Scientist: The target is a rhodanese-like domain-containing protein from Bacillota, possibly just one domain of it: MKELETIAFREIEKYKNDRNCIIIDLRSGEQFREGHVDGAWNIPYEYLEEARSMLPRQKLLLLYCERGGTAMLAGKELMEKGYRVKAAVGGFEH

The starting binder is a nanobody: QVQLVESGGGLVQAEGSLRLSCLVSGDTSLVFLMGWYRQAPGKQREFVARINIFDITDYADSVRGRFTISKDNSKKTLYLQMGSLQPEDTAVYYCRLFSSRAYWGQGTQVTVSS

Here is the predicted structure of the unmutated complex.
Amino acid sequence: MKELETIAFREIEKYKNDRNCIIIDLRSGEQFREGHVDGAWNIPYEYLEEARSMLPRQKLLLLYCERGGTAMLAGKELMEKGYRVKAAVGGFEH
Amino acid sequence: QVQLVESGGGLVQAEGSLRLSCLVSGDTSLVFLMGWYRQAPGKQREFVARINIFDITDYADSVRGRFTISKDNSKKTLYLQMGSLQPEDTAVYYCRLFSSRAYWGQGTQVTVSS
């Protein structure tokens, strides 16, 4: 069984200009509007299953949330479906 | 907020075609996904087609090859071109838009007669 790769939350912004990466904020839209990582797409976790097949398979998906738990869960789900993913340890607002 | 208004439904004979439109108004700055769903009387609402901001599309197996989803960003309009319609395509068709939250339109009736 492959292990989900992780990334420290503070390192995610280094990827904001990487054309091979997509940063995904799994928090609510309200949280996103209050502040978010520059360049992130807001896909609240409750809609992730609906959006999953529409995510590009050739890019690295970098997931973050508020404290890291949801990102780990979402990352595991995406990895099991064959996506390239890293989940943030920590999150926006820790 | 976002509002969605569907149009283009109606009565059509089997093997016919219809084009549905969904006019989107309000703040669309965070839209990442749009789609069409349908619900026949007494059945659960089901996925039909979806399109993301990169124009990547996905279709339910029952409509693949017959239906085409597209969008026109300048007109803020989502389309569903429906061809080779069959009686089992009869349903209320709903536009759905995903941004910071999900929105539904009120629906447009499509009736396919044999």

Where do they meet?

Colleague: All the structures and outcomes here come from computation, and none from experiment. Numbering runs sequentially along each chain, with no antibody scheme.

The target offers a hydrophobic surface around Trp41, Ile43 and Met54, along with acidic Glu50 and a helical stretch from Gly29 to Arg33. The binder's CDR2 covers Trp41 and Met54, CDR3 reaches Gly29, Tyr47 and Glu50, and CDR1 extends from target Phe32 to Met54. Each mutant is compared with its parent, the best design so far, and only an improvement replaces that parent.

Scientist: What does I53P/F98V do to the binder?

Colleague: It is predicted to be tolerated, with no real change, so the parent stays. Pro53 in CDR2 lets go of target Trp41, while the smaller Val98 in CDR3 keeps target Tyr47 but loses Glu50. Those contacts seem dispensable here.

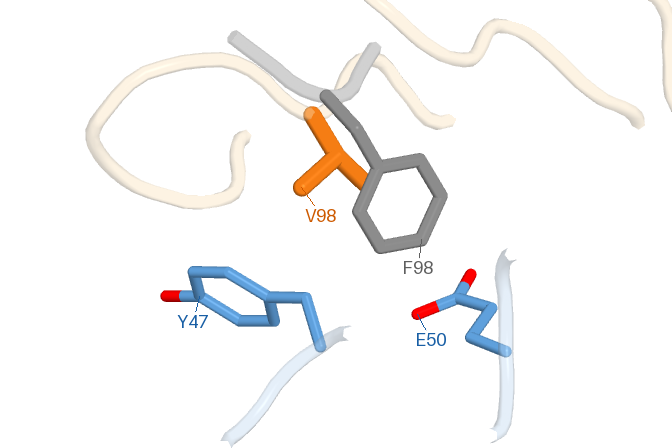
F98V beside target Tyr47 and Glu50, with the old side chain gray, the new one orange and target residues blue. These views use one predicted model apiece and draw its polar contacts as dashes; the text goes by what most predictions agree on, which may be fewer bonds.

Scientist: And I56M, in CDR2?

Colleague: That swap is computed to be favorable and carries forward. Ile56 touches only target Met54, whereas methionine also reaches Leu55 and Pro56, and binder Phe54 gains target Ile22 and Pro56. A longer, flexible side chain probably follows this nonpolar surface better.

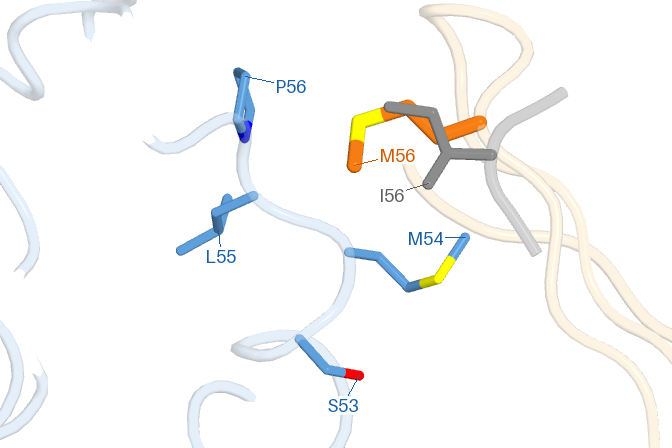
I56M with target Met54, Leu55 and Pro56.

Scientist: How about N52Y/S99N?

Colleague: The pair is predicted to be severely damaging. In the parent, CDR2's Asn52 hydrogen-bonds to the backbone of target Met54, while CDR3's Ser99 only grazes the target. The mutant cannot be placed reliably, but a bulky tyrosine may be unable to preserve that bond.

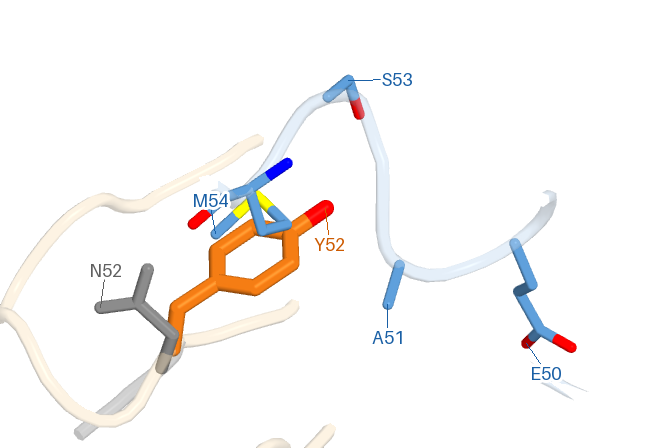
N52Y overlaid on the parent's pose, near target Ser53 and Met54.

Scientist: What happens with R50I/S100N?

Colleague: This is computed to be unfavorable, and its pose is uncertain. Arg50 in CDR2 hydrogen-bonds to target Ser53, which an isoleucine side chain cannot do, and Ser100 in CDR3 rests against target Gly29. Either swap could be responsible.

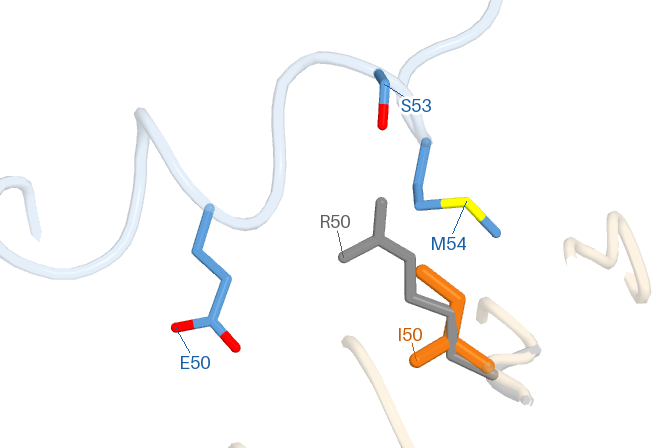
R50I overlaid on the parent's pose, near target Glu50, Ser53 and Met54.

Scientist: And S100R alone?

Colleague: It is predicted to be strongly damaging. No dependable pose emerges, though replacing the small serine beside target Gly29 may bring a positive charge too near target Arg33.

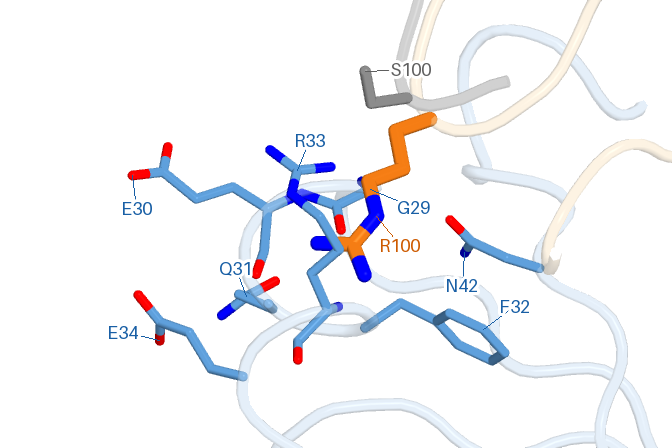
S100R overlaid on the parent's pose, near target Gly29 and Arg33.

Scientist: What about F32L, in CDR1?

Colleague: Leucine is computed to be highly unfavorable. Binder Phe32 lies against target Ile43, Met54 and Leu55. Leucine is also hydrophobic but may not span that patch, although the mutant's placement is too uncertain to tell.

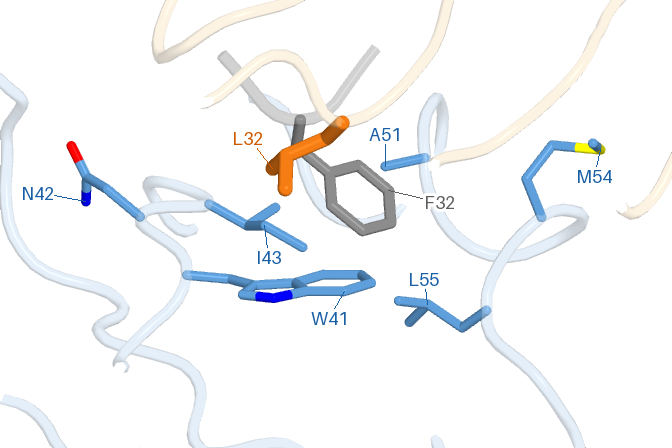
F32L with target Ile43, Met54 and Leu55.

Scientist: How does F32H/L33P/R96L/F98Y fare?

Colleague: Together they are predicted to be very damaging, leaving no trustworthy pose. The swaps alter CDR1's hydrophobic contacts around target Met54, remove binder Arg96's salt bridge to target Glu50, and add a hydroxyl to the ring beside target Tyr47. No single cause can be separated out.

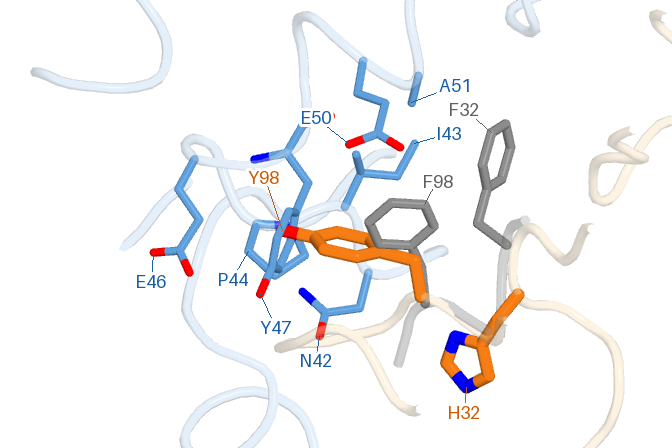
F32H and F98Y overlaid on the parent's pose, near target Ile43, Tyr47 and Glu50.

Scientist: And S100Y/R101T?

Colleague: This mutant is computed to be highly favorable and becomes the parent. Tyr100 keeps serine's contact with target Gly29 and adds Arg33, plausibly because aromatic rings sit well against arginine. Position 101 only brushes target Tyr47 before and after, but losing its charge could also contribute.

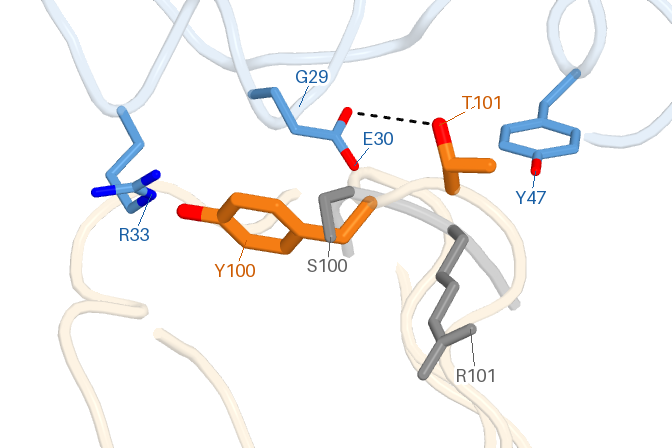
S100Y/R101T with target Gly29, Arg33 and Tyr47.

Scientist: What comes of S29Y/Y100G?

Colleague: The combination is predicted to be damaging. In CDR1, Tyr29 gains target Phe32 and Arg33, where serine hardly met the target. Gly100, however, gives up the ring's packing on target Gly29 and Arg33, which may outweigh that gain.

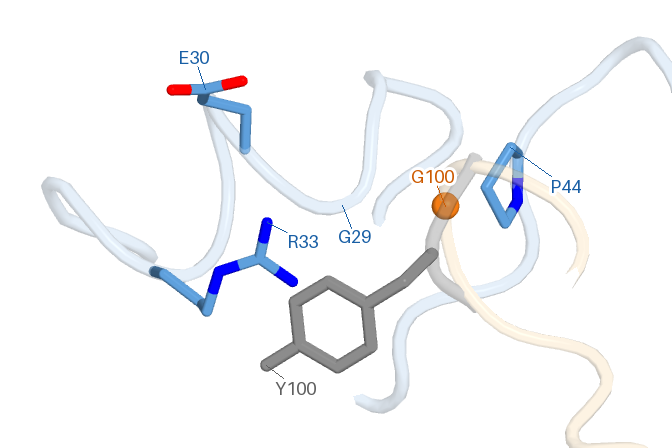
Y100G with target Gly29, Arg33 and Pro44.

Scientist: And I53E?

Colleague: Glutamate is computed to be strongly unfavorable. Both side chains touch target Trp41, so contacts alone don't explain it. Since proline was tolerated in an earlier pair, the cost may come from putting a charge against a nonpolar ring.

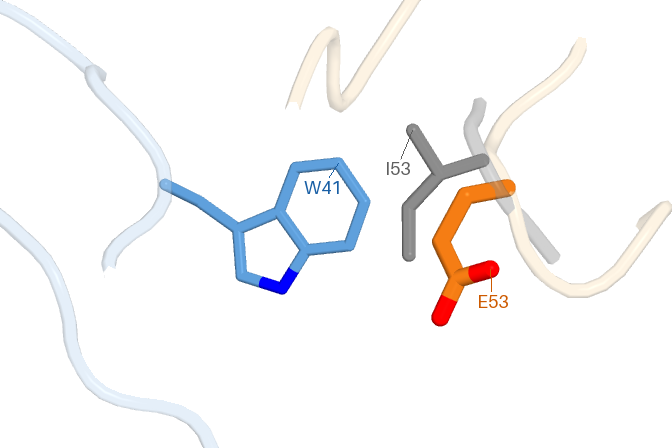
I53E beside target Trp41.

Scientist: What does Y100G do by itself?

Colleague: It is predicted to be damaging. Glycine only skims the target where tyrosine leaned on Gly29 and Arg33, and the binder's framework Tyr37 loses its hydrogen bond to target Glu50. This parent appears to benefit from the ring.

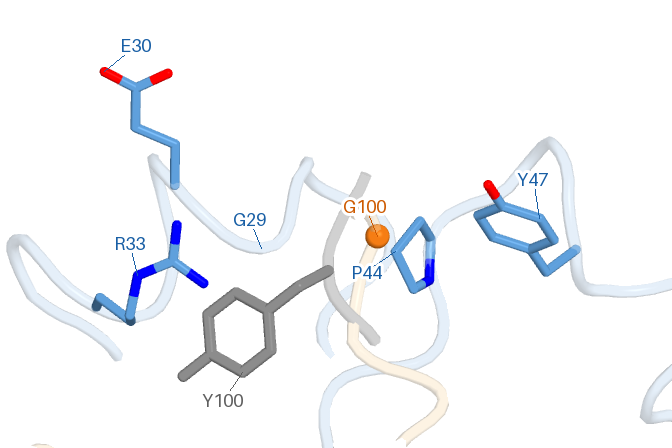
Y100G with target Gly29, Arg33 and Tyr47.

Scientist: How about S29Y/L33I/R50L/F98I?

Colleague: The set is predicted to be advantageous, and all four carry forward. Tyr29 engages target Phe32, Arg33 and His36. Ile33 trades target Ala51 for Trp41 and Ile43, and Ile98 adds Ile43 and Tyr47. Leu50 stays on target Met54 but gives up arginine's hydrogen bonds to Glu50 and Ser53. Broader hydrophobic packing may compensate, though no swap is isolated.

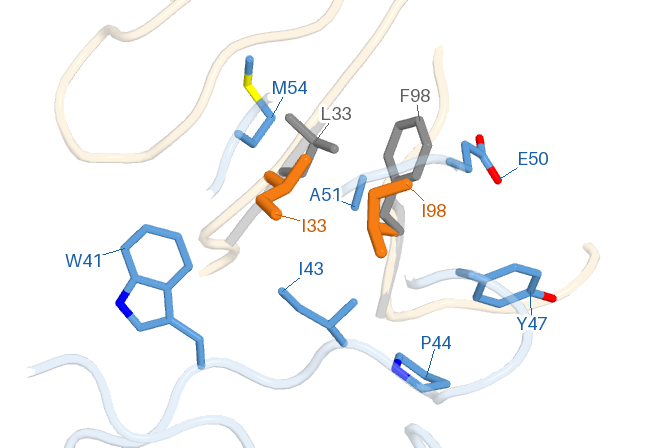
F98I and L33I with target Trp41, Ile43, Tyr47 and Met54.

Scientist: And D58L, in CDR2?

Colleague: That is computed to be very unfavorable. Asp58 hydrogen-bonds to target Ser53, while leucine touches Met54 instead, and binder Ile33 and Asn52 both lose target Trp41. The polar bond may help keep the binder aligned.

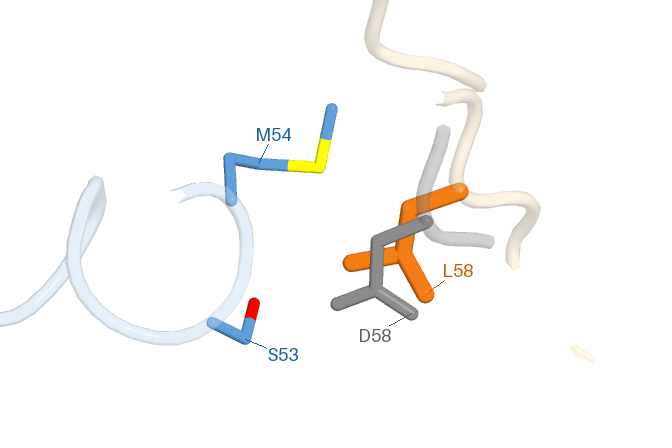
D58L beside target Ser53 and Met54.

Scientist: What about Y100G on this parent?

Colleague: Here it is computed to be favorable, and it is kept. Tyrosine's contact with target Arg33 gives way to a hydrogen bond from the glycine backbone to target Asn42. The four intervening swaps may let the loop settle closer. Binder Tyr29 alone seems insufficient, given the S29Y/Y100G result.

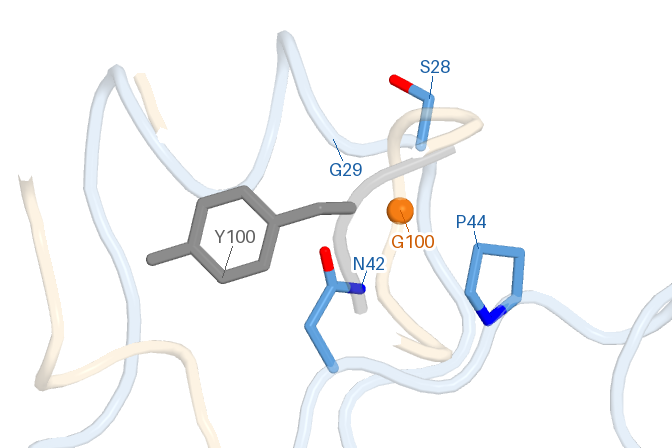
Y100G near target Gly29 and Asn42, with the parent overlaid on the new pose.

Scientist: And F32K/T101W?

Colleague: The pair is predicted to be advantageous, giving a new parent. Lys32 retains phenylalanine's contact with target Trp41, perhaps through its long aliphatic stem. Trp101 lies against target Gly29 and Glu30, where threonine made only glancing contact. That added surface may explain the gain, but either swap could contribute.

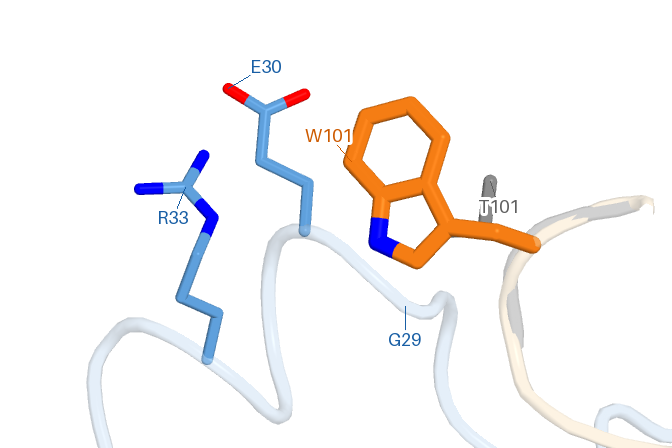
T101W with target Gly29, Glu30 and Arg33.

Scientist: How does Y29D/N52I/I98F/G100Y fare?

Colleague: It is predicted to be severely damaging, with no reliable placement. In the parent, Tyr29 covers target Phe32 and His36, Ile98 meets Glu50 and Ala51, Asn52 hydrogen-bonds to Met54, and Gly100 to Gly29 and Asn42. Disturbing any of these could matter.

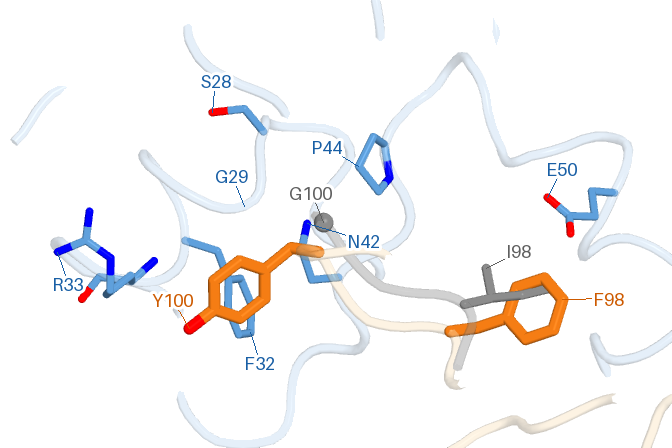
G100Y and I98F overlaid on the parent's pose, near target Gly29, Asn42 and Glu50.

Scientist: And K32F/I98F?

Colleague: Restoring both phenylalanines is computed to be unfavorable. Position 32 adds target Ala40 and position 98 adds target Tyr47, but binder Tyr29 loses its packing and Gly100 its backbone bond to target Gly29. The rings may nudge the binder off those contacts.

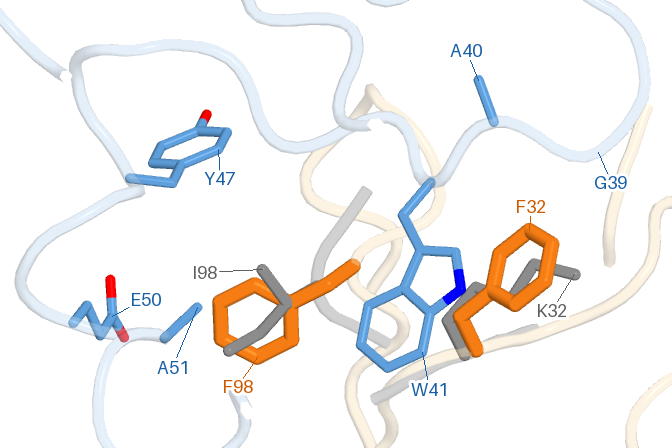
K32F/I98F with target Ala40, Trp41, Tyr47 and Glu50.

Scientist: What about L30K/G100V?

Colleague: This mutant is computed to be strongly unfavorable. In CDR1, Leu30 rests on target Phe32, while lysine finds no lasting partner. Val100 touches target Gly29 but lacks glycine's two backbone hydrogen bonds, perhaps because its branched side chain holds the loop away. Both swaps may carry a cost.

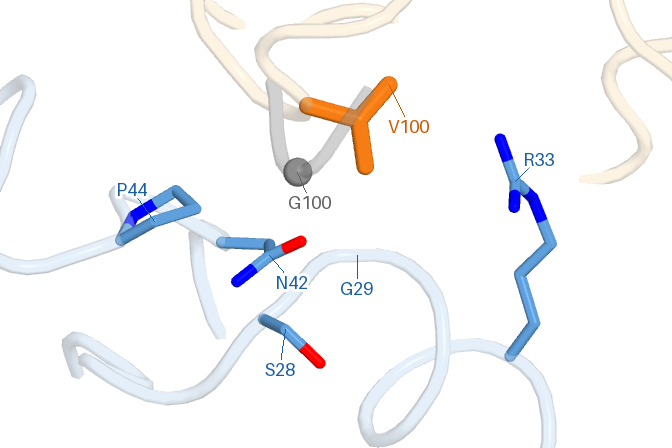
G100V with target Gly29 and Asn42.

Scientist: Which design is best overall?

Colleague: The one carrying S29Y/F32K/L33I/R50L/I56M/F98I/S100G/R101W. It is computed to be far more favorable than the start, with a confidently modelled interface: QVQLVESGGGLVQAEGSLRLSCLVSGDTYLVKIMGWYRQAPGKQREFVALINIFDMTDYADSVRGRFTISKDNSKKTLYLQMGSLQPEDTAVYYCRLISGWAYWGQGTQVTVSS

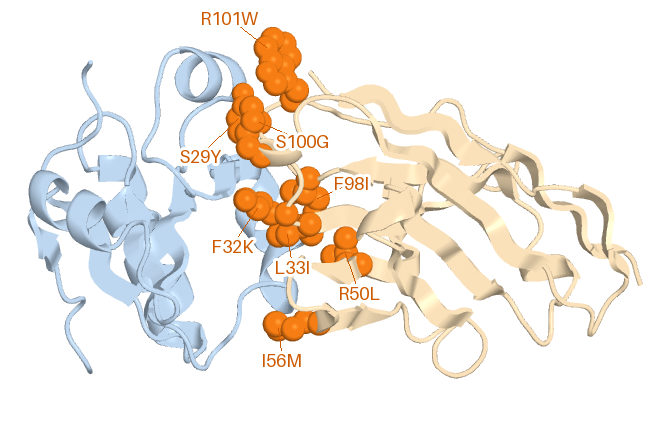
The whole final complex, with the target pale blue, the binder pale orange and side chains that differ from the start as orange spheres.

Scientist: So what does this target want from a binder?

Colleague: The predictions favor hydrophobic cover over target Trp41, Met54 and Pro56, supplied by binder Ile33, Leu50, Ile53, Phe54 and Met56. Binder Tyr29 and Leu30 add aromatic and aliphatic packing on target Phe32, and Trp101 lays a large ring against Gly29 and Glu30.

They also favor keeping the polar anchors: binder Asn52 to the target's Met54 backbone, Asp58 to Ser53, and Tyr37 and Arg96 to Glu50. In the final setting, glycine suits binder position 100, where its backbone bonds to target Gly29 and Asn42.

They argue against glutamate at binder position 53, leucine at 58 and, in an early parent, leucine at 32 or arginine at 100. Replacing Asn52 or Leu30 also looks risky, though those swaps only appear alongside others. Preferences depend on the surrounding residues: position 100 favors tyrosine over glycine in one parent and the reverse in another, so a rejected swap can deserve another look once the interface changes.